Student: How does an antibody grip a surface crowded with lysine and arginine, whose side chains are both positively charged and long enough to pack against? That is the problem posed by this DUF370 domain-containing protein from Thermotogota.

The target sequence is: MGFVSLSRKAFIPGDRVIAVVPVSSSFARKVKDTAQYHNKVINITYGRQAKSAIILDSGHIVVTSFKVKDLAKRIWREDKG

The starting antibody Fv is: VH: QVQLKESGPGLVAPSQSLSITCTVSGFSLTNYIVNWVRQPPGKGLEWLGMIVSEETKEYNSALKSRLSISKDNSKSQVFLKMNSLHTDDTARYYCARDDGNGFDYWGQGTTLTVSS VL: DIQMTQSPASLSASVGETVTITCRASGNIYRQLAWYQQKQGKSPQLLVYYADTLADGVPSRFSGSGSGTQYSLKINSLQPEDFGSYYCQHMYDDTLTFGGGTKLEIK

The two are predicted to dock like this:
């Protein structure tokens, strides 16, 4: 179990990630709407265009500016740094 | 197609101020961050600063008292101002696009010479 | 601020050789490190980001590695077009400092 650094000083618990999806997907929109109602949307784009959403098992959604494939590589990396 | 182009005065006397404009095309300044970098002749790259919004800016710690960065999103322009110039400020000045991973596009740079 | 110490400052090698350039951060940067190539008279170009991901169009003879405070750029089978300067940069903290650079000369 460990944290994964995504961008600057933003860390997520990698073993709590359920999915990584494009922010434009209908799935991401539905999850984001629910998370927003419960104040569980975390935005770490730092002024850049949103591209992806990370869905945590807590119901939080993390909106990032990274491509899905880059995030998948970072989160499910064998040698977690 | 993504482009950045720096435009500045070329030659400036010591103690005066520098103003350089970065004009961008092929992307919106509301979607990407532009950074300023300089390179003295024959030397390495030095990060100067960046702007997210008028309320959110970061500067090189050693130079922050002399630097000011602003932008005009509607004109697709980012501005660098540096006060109290020294001859050591002679360098090529670049603007570069920042996607959070690194600086993926750079302008060609503009040369500033600080000389009396 | 996180300082980046890059070595060597200069390097000569023959075509076909393998070279390694290193970069040490004064604190953990959590793989948020980029490498740039700058050919003489031109602007820098992004080669590697997040320590080991190649930017689009970069030949596979380039590879990055490392974690924590220690990072490396390796160039296998050096080609004449690889001559120039190389810089590391962290993307972790508020100030995005560069390493001092490595000038690579081809024999």
């Amino acid at each position: 179990m460990g944290f994964v650094s995504l961008s600057r000083k933003a860390f997520i618990p990698g073993d709590r990630v359920i999915a990584v999806v494009p922010v434009s997907s209908s799935f991401a929109r539905k999850v984001k709407d629910t998370a927003q109602y419960h104040n569980k949307v975390i935005n770490i784009t730092y002024g850049r265009q949103a591209k992806s959403a990370i869905i945590l098992d807590s119901g939080h959604i993390v909106v990032t500016s990274f491509k899905v494939k880059d995030l998948a590589k970072r989160i499910w990396r064998e040698d977690k740094g | 197609q993504v482009q950045l182009k720096e435009s500045g005065p070329g030659l400036v006397a010591p103690s005066q101020s520098l103003s350089i404009t970065c004009t961008v095309s092929g992307f919106s300044l509301t979607n990407y961050i532009v950074n300023w970098v300089r390179q003295p002749p024959g030397k390495g790259l030095e990060w100067l600063g960046m702007i997210v919004s008028e309320e959110t800016k970061e500067y090189n710690s050693a130079l922050k008292s002399r630097l000011s960065i602003s932008k005009d999103n509607s004109k697709s322009q980012v501005f660098l101002k540096m006060n109290s110039l020294h001859t050591d400020d002679t360098a090529r000045y670049y603007c570069a696009r920042d996607d959070g991973n690194g600086f993926d596009y750079w302008g060609q740079g503009t040369t500033l010479t600080v000389s009396s | 601020d996180i300082q980046m110490t890059q070595s060597p400052a200069s390097l000569s090698a023959s075509v076909g050789e393998t070279v390694t350039i290193t970069c040490r951060a004064s604190g953990n940067i959590y793989r948020q490190l980029a490498w740039y190539q700058q050919k003489q008279g031109k602007s820098p170009q992004l080669l590697v980001y997040y320590a080991d991901t190649l930017a689009d169009g970069v030949p596979s003879r380039f590879s990055g590695s490392g974690s924590g405070t220690q990072y490396s750029l390796k160039i296998n089978s050096l080609q004449p077009e690889d001559f120039g300067s190389y810089y590391c940069q962290h993307m972790y903290d508020d100030t995005l400092t560069f390493g001092g650079g490595t000038k690579l000369e081809i024999k």

Tutor: All structures and binding changes here are a model's predictions, not measurements. Numbering runs sequentially along each chain, and antibody residues are labelled heavy or light. Each candidate is compared with the reference, the best design so far.

Student: Light Y50 packs on target R74 and hydrogen-bonds to the backbone of target S5. Does light Y50A help, hurt or do neither?

Tutor: It hurts predicted binding badly, leaving no reliable pose. Alanine probably leaves a gap where the ring lies against the arginine.

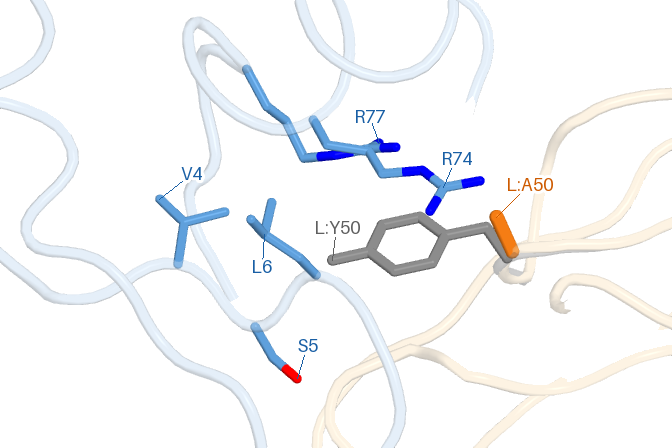
Light Y50A overlaid on the reference pose near target S5 and R74, with the old side chain gray, the new orange and target residues blue. Here and below, any dashes link polar atoms that lie close in one sampled model; a bond that most other predictions lack is treated as absent in the text.

Student: Light D94 forms a salt bridge with target R8. Does light D94E weaken or strengthen the association?

Tutor: Neither, in the model. Glutamate only grazes target R8 and K9, so that bridge seems dispensable.

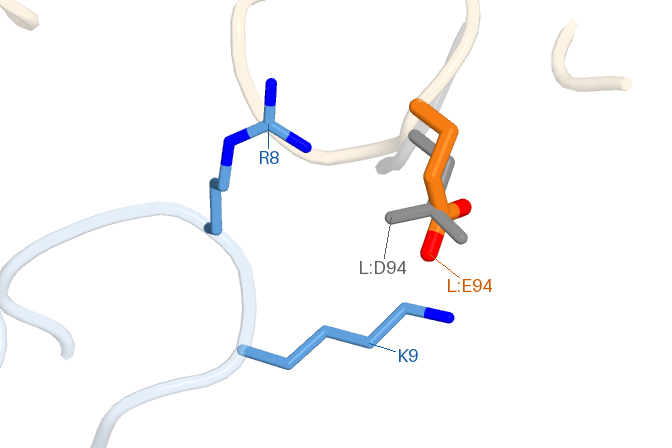
Light D94E beside target R8 and K9.

Student: Heavy G100 lightly brushes target R48 and F66. Is heavy G100K an improvement or a regression?

Tutor: A large predicted regression, with no convincing pose. A long, positive side chain may crowd this spot and repel target R48.

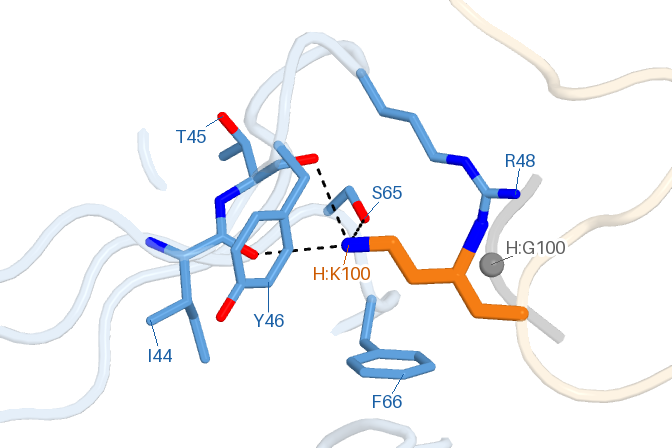
Heavy G100K near target R48, S65 and F66.

Student: Light Y30 packs on target S5 and F11. Is light Y30F worth keeping?

Tutor: Not especially; computed binding barely changes. Phenylalanine keeps both contacts, suggesting the hydroxyl adds little.

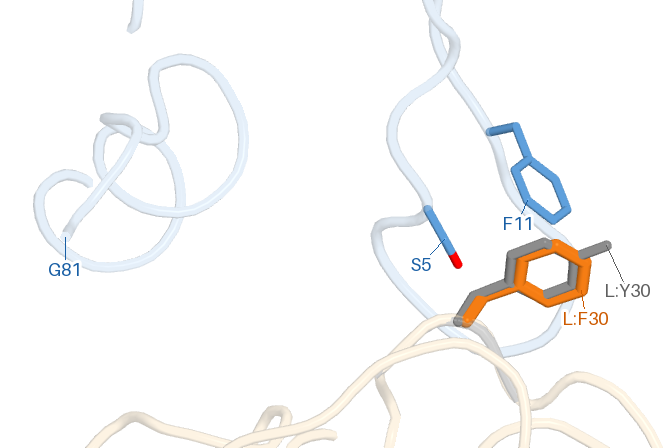
Light Y30F beside target S5 and F11.

Student: Framework residue light Y49 packs on and hydrogen-bonds to target D70, while light D56 skims target K67. True or false: light Y49I/D56R changes binding very little.

Tutor: False; predicted binding deteriorates sharply and the pose becomes uncertain. Losing the tyrosine or adding positive charge could each be responsible.

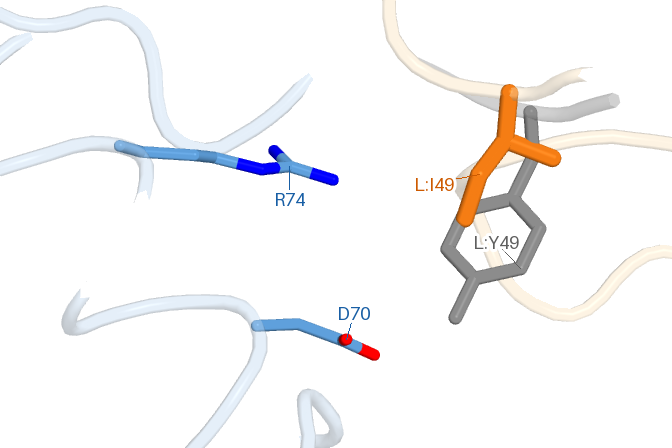
Light Y49I near target D70 and R74.

Student: Light D52 forms salt bridges with target K73 and R77, and light D94 with target R8. Does light D52Q/D94Q compromise recognition?

Tutor: Yes, severely in the model, which cannot place the antibody confidently. Both charges go together, but the tolerance for light D94E makes light D52 the stronger suspect.

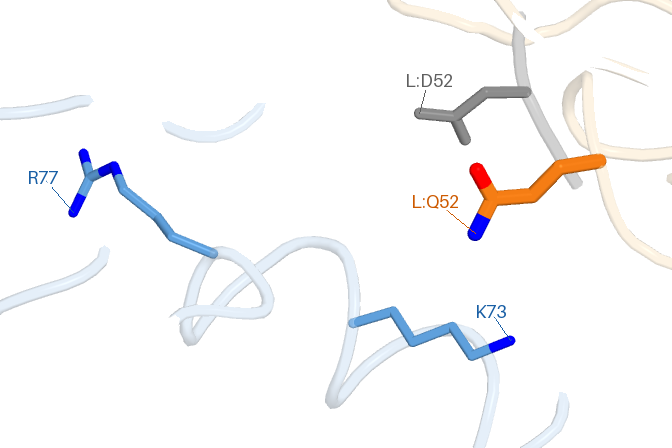
Light D52Q near target K73 and R77.

Student: Light T53 hydrogen-bonds to target K73. How would you rate light T53W?

Tutor: It hurts predicted binding greatly, and no dependable pose emerges. Tryptophan lacks the hydroxyl and is probably too bulky against this target helix.

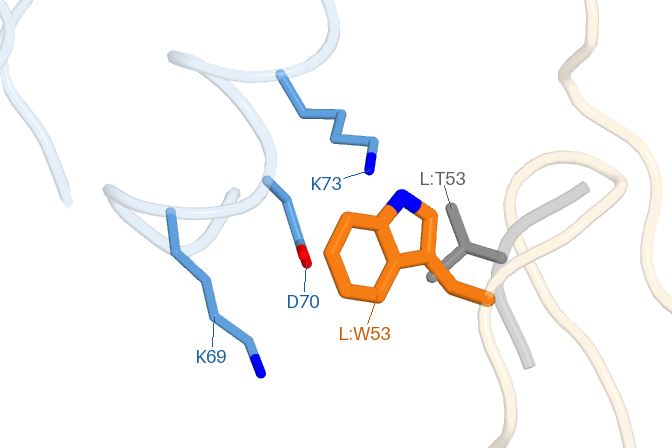
Light T53W near target K69, D70 and K73.

Student: Heavy D98 holds target R48 through a salt bridge and a backbone hydrogen bond, and light D94 pairs with target R8. Does heavy D98Y with light D94E weaken or strengthen the association?

Tutor: The prediction is much weaker, without a trustworthy pose. Light D94E alone is neutral, which points to heavy D98Y, probably through lost charge pairing or added bulk.

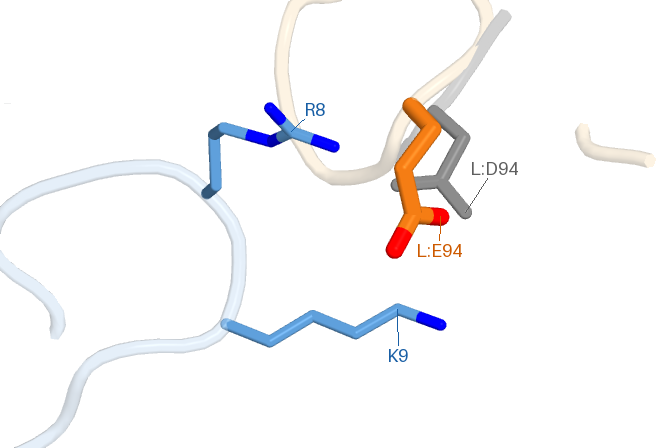
Light D94E overlaid on the reference pose near target R8 and K9.

Student: Heavy Y32 only just reaches target G47, Q49 and K51. Is heavy Y32I an improvement or a regression?

Tutor: A steep computed regression, with the pose unresolved. Such faint contacts don't explain it; perhaps the ring supports its own loop.

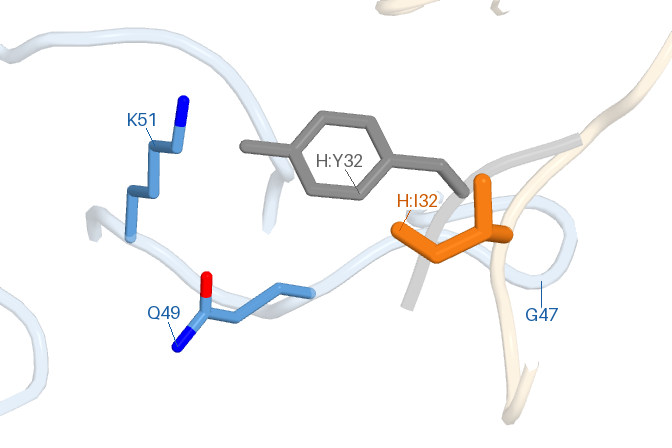
Heavy Y32I overlaid on the reference pose near target G47, Q49 and K51.

Student: Heavy N31 packs on target Q49 and shares a backbone hydrogen bond with it, while heavy G100 brushes target R48 and F66. Would heavy N31D/G100P be worth keeping?

Tutor: Yes, predicted binding improves, and this candidate becomes the reference. Heavy D31 keeps the same contacts, while heavy P100 packs on target R48, S65 and F66. Heavy N101 gains a hydrogen bond to target D70, and light D94 loses its salt bridge. Proline may fill space and stiffen the loop, and aspartate may suit the positive surface, but their shares cannot be separated.

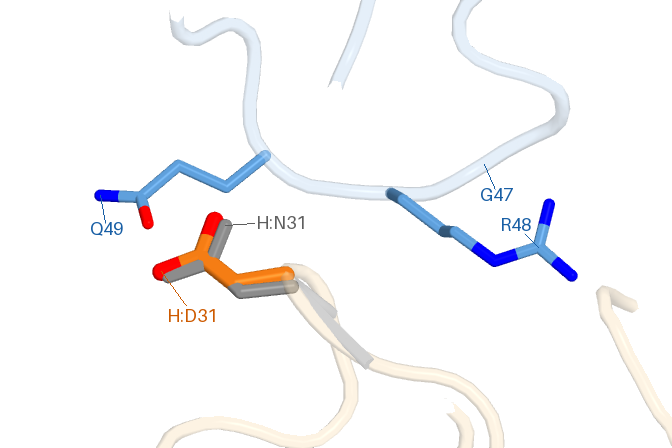
Heavy N31D beside target G47, R48 and Q49.

Student: Light D94 now scarcely reaches target R8. True or false: light D94E changes binding very little on this reference.

Tutor: True, as modelled. Glutamate again just skims target R8 and K9, so the extra length seems to offer nothing. Aspartate stays.

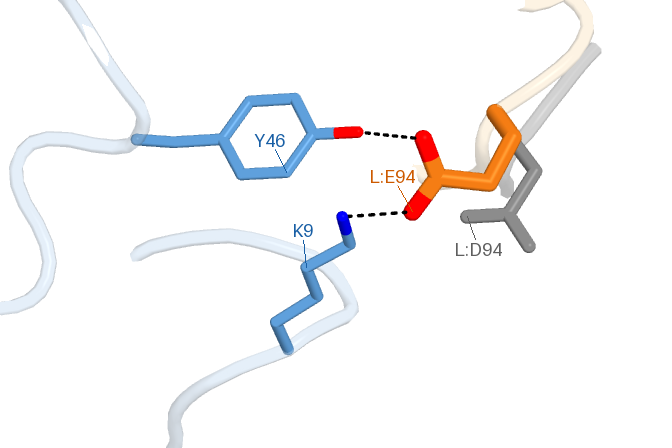
Light D94E near target K9 and Y46.

Student: Light Y49 contacts target D70, and light Y50 contacts target S5 and R74. Does light Y49F/Y50V compromise recognition?

Tutor: Yes, predicted recognition suffers greatly, with no credible pose. Shrinking light Y50 could suffice, judging by alanine, so the value of the light Y49 hydroxyl remains open.

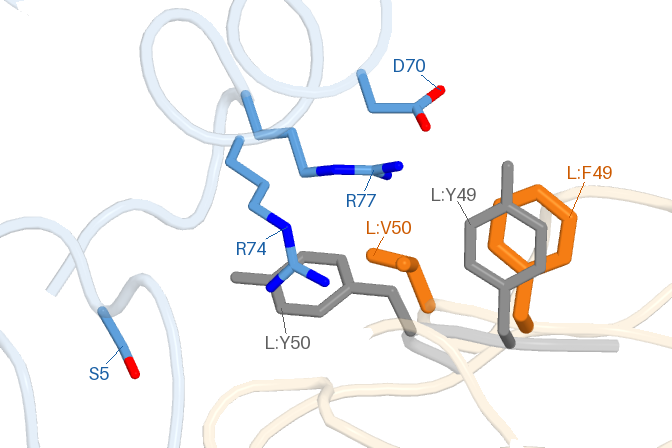
Light Y49F/Y50V near target S5, D70, R74 and R77.

Student: Heavy V52 grazes target Y46 and G47, and light Y49 bonds to target D70. Does heavy V52H with light Y49K help or hurt?

Tutor: It hurts badly in the prediction, and the pose is unreliable. Lysine might pair with target D70, but would sit near positive target R74. The histidine could also be responsible.

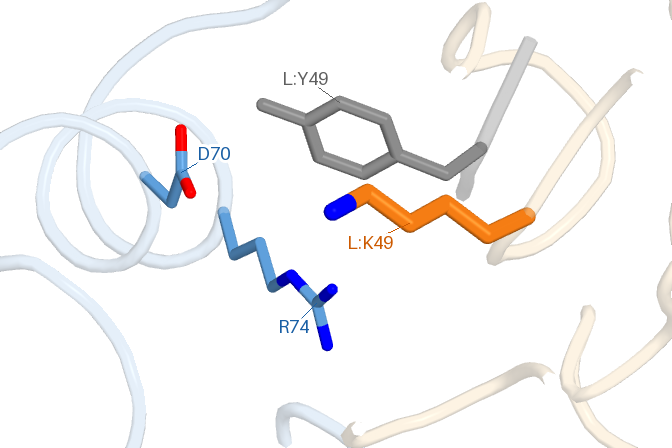
Light Y49K near target D70 and R74.

Student: Heavy P100 nestles against target R48, S65 and F66, and light Y50 touches target S5 and R74. Does heavy P100V with light Y50S weaken or strengthen the association?

Tutor: It weakens the modelled association greatly, leaving no settled pose. Another small residue replaces light Y50, so this says little about valine itself.

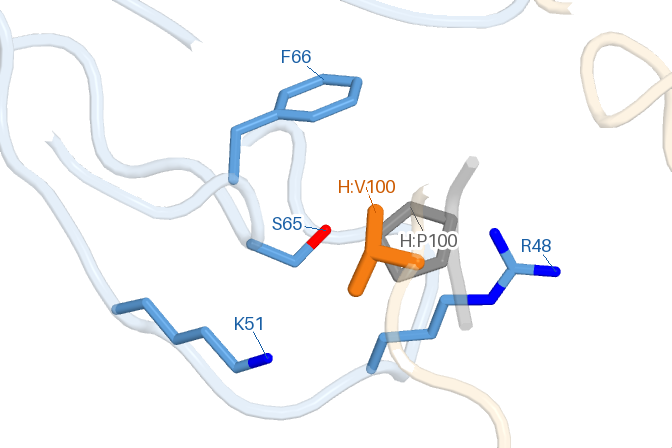
Heavy P100V near target R48, S65 and F66.

Student: Light R31 packs on target R77, close to a like charge. Is light R31L an improvement or a regression?

Tutor: Neither; it is predicted to perform on par, and arginine stays. Leucine hardly touches target R77, so lost packing may offset the relief from repulsion.

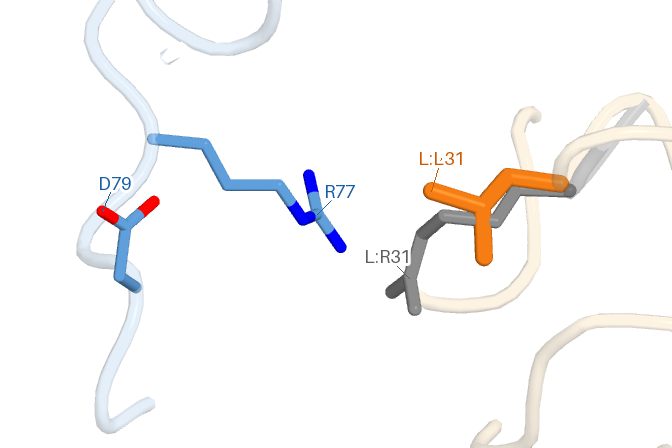
Light R31L near target R77 and D79.

Student: Light Y30 rests on target S5 and F11, and light Y50 contacts target S5 and R74. Is light Y30W/Y50L worth adopting?

Tutor: No, computed binding declines. Tryptophan keeps both contacts, and leucine packs on target D70 and R74, but hydrogen bonds to the target backbone are lost from light positions 50 and 32. Leucine may partly substitute for the ring, though neither mutation is isolated.

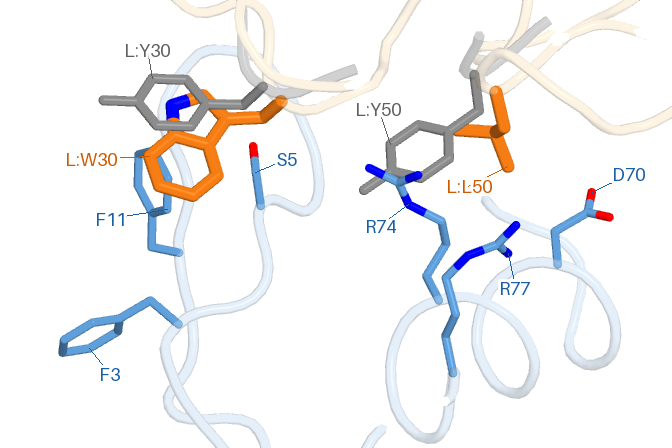
Light Y30W/Y50L near target S5, F11, D70 and R74.

Student: Light Y30 packs on target S5 and F11, and light D93 has a backbone hydrogen bond with target R8. True or false: light Y30L/D93N changes binding very little.

Tutor: False; predicted binding deteriorates. Leucine keeps only target F11, and asparagine barely reaches target R8. Light Q32, Y50 and Y92 also lose contacts with target S7, S5 and R8, respectively. Losing either the ring or the charge could loosen this patch.

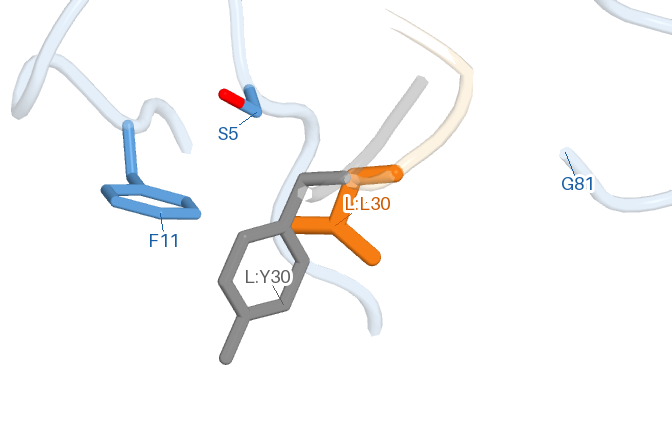
Light Y30L near target S5 and F11.

Student: Light Q32 packs on target S7 and hydrogen-bonds to target S5 and the backbone of target R8. Does light Q32E compromise recognition?

Tutor: No, predicted recognition improves, making this the reference. Glutamate keeps the target S5 bond, bonds to the target S7 backbone and forms a salt bridge with target R74. Light M91 and Y92 gain backbone hydrogen bonds along target S7 to K9, although light Y50 loses its bond to target S5 and light Y92 its packing on target R8. Adding charge with almost no change in shape probably explains the gain.

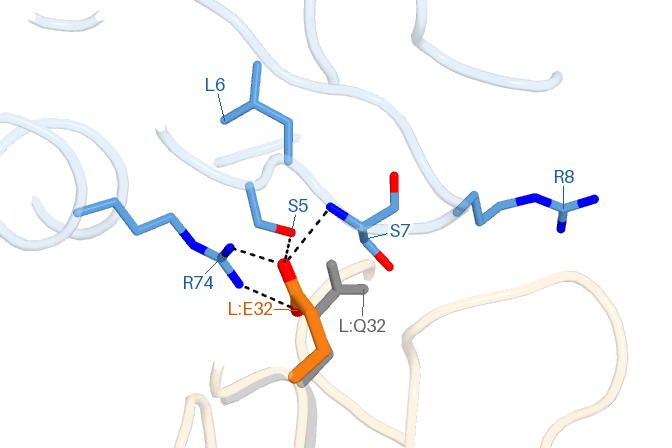
Light Q32E near target S5, S7, R8 and R74.

Student: Which design is best overall?

Tutor: The one carrying heavy N31D/G100P and light Q32E, which has a confidently modelled interface and is predicted to bind far better than the start.

Its sequence is: VH: QVQLKESGPGLVAPSQSLSITCTVSGFSLTDYIVNWVRQPPGKGLEWLGMIVSEETKEYNSALKSRLSISKDNSKSQVFLKMNSLHTDDTARYYCARDDPNGFDYWGQGTTLTVSS VL: DIQMTQSPASLSASVGETVTITCRASGNIYRELAWYQQKQGKSPQLLVYYADTLADGVPSRFSGSGSGTQYSLKINSLQPEDFGSYYCQHMYDDTLTFGGGTKLEIK

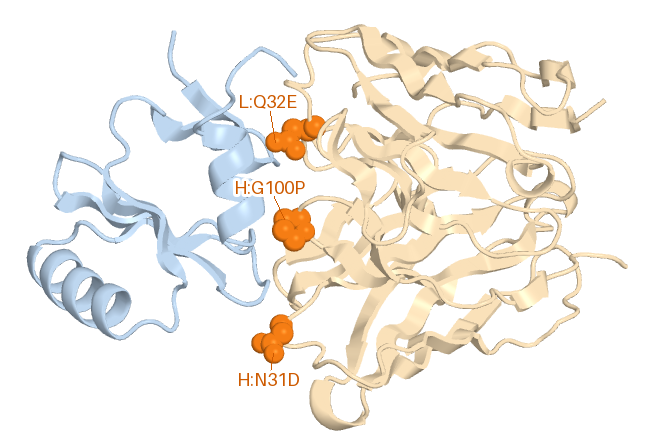
The final complex, with the target pale blue, the antibody pale orange and side chains that differ from the start as orange spheres.

Student: So what does this target want?

Tutor: The predictions favor acids placed against its positive residues: light E32 at target R74, heavy D98 at target R48, and probably light D52 at target K73 and R77. They favor tyrosine at light 50, apparently for packing, and at heavy 32, plus small, polar light T53. Evidence from paired mutations also supports compact proline at heavy 100 with aspartate at heavy 31, and keeping light Y49.

Light 30 accepts tyrosine or phenylalanine, light 31 arginine or leucine, and light 94 either acid. The predictions argue against shrinking light Y50, stripping the central acids, adding bulk at light 53 or putting lysine at heavy 100.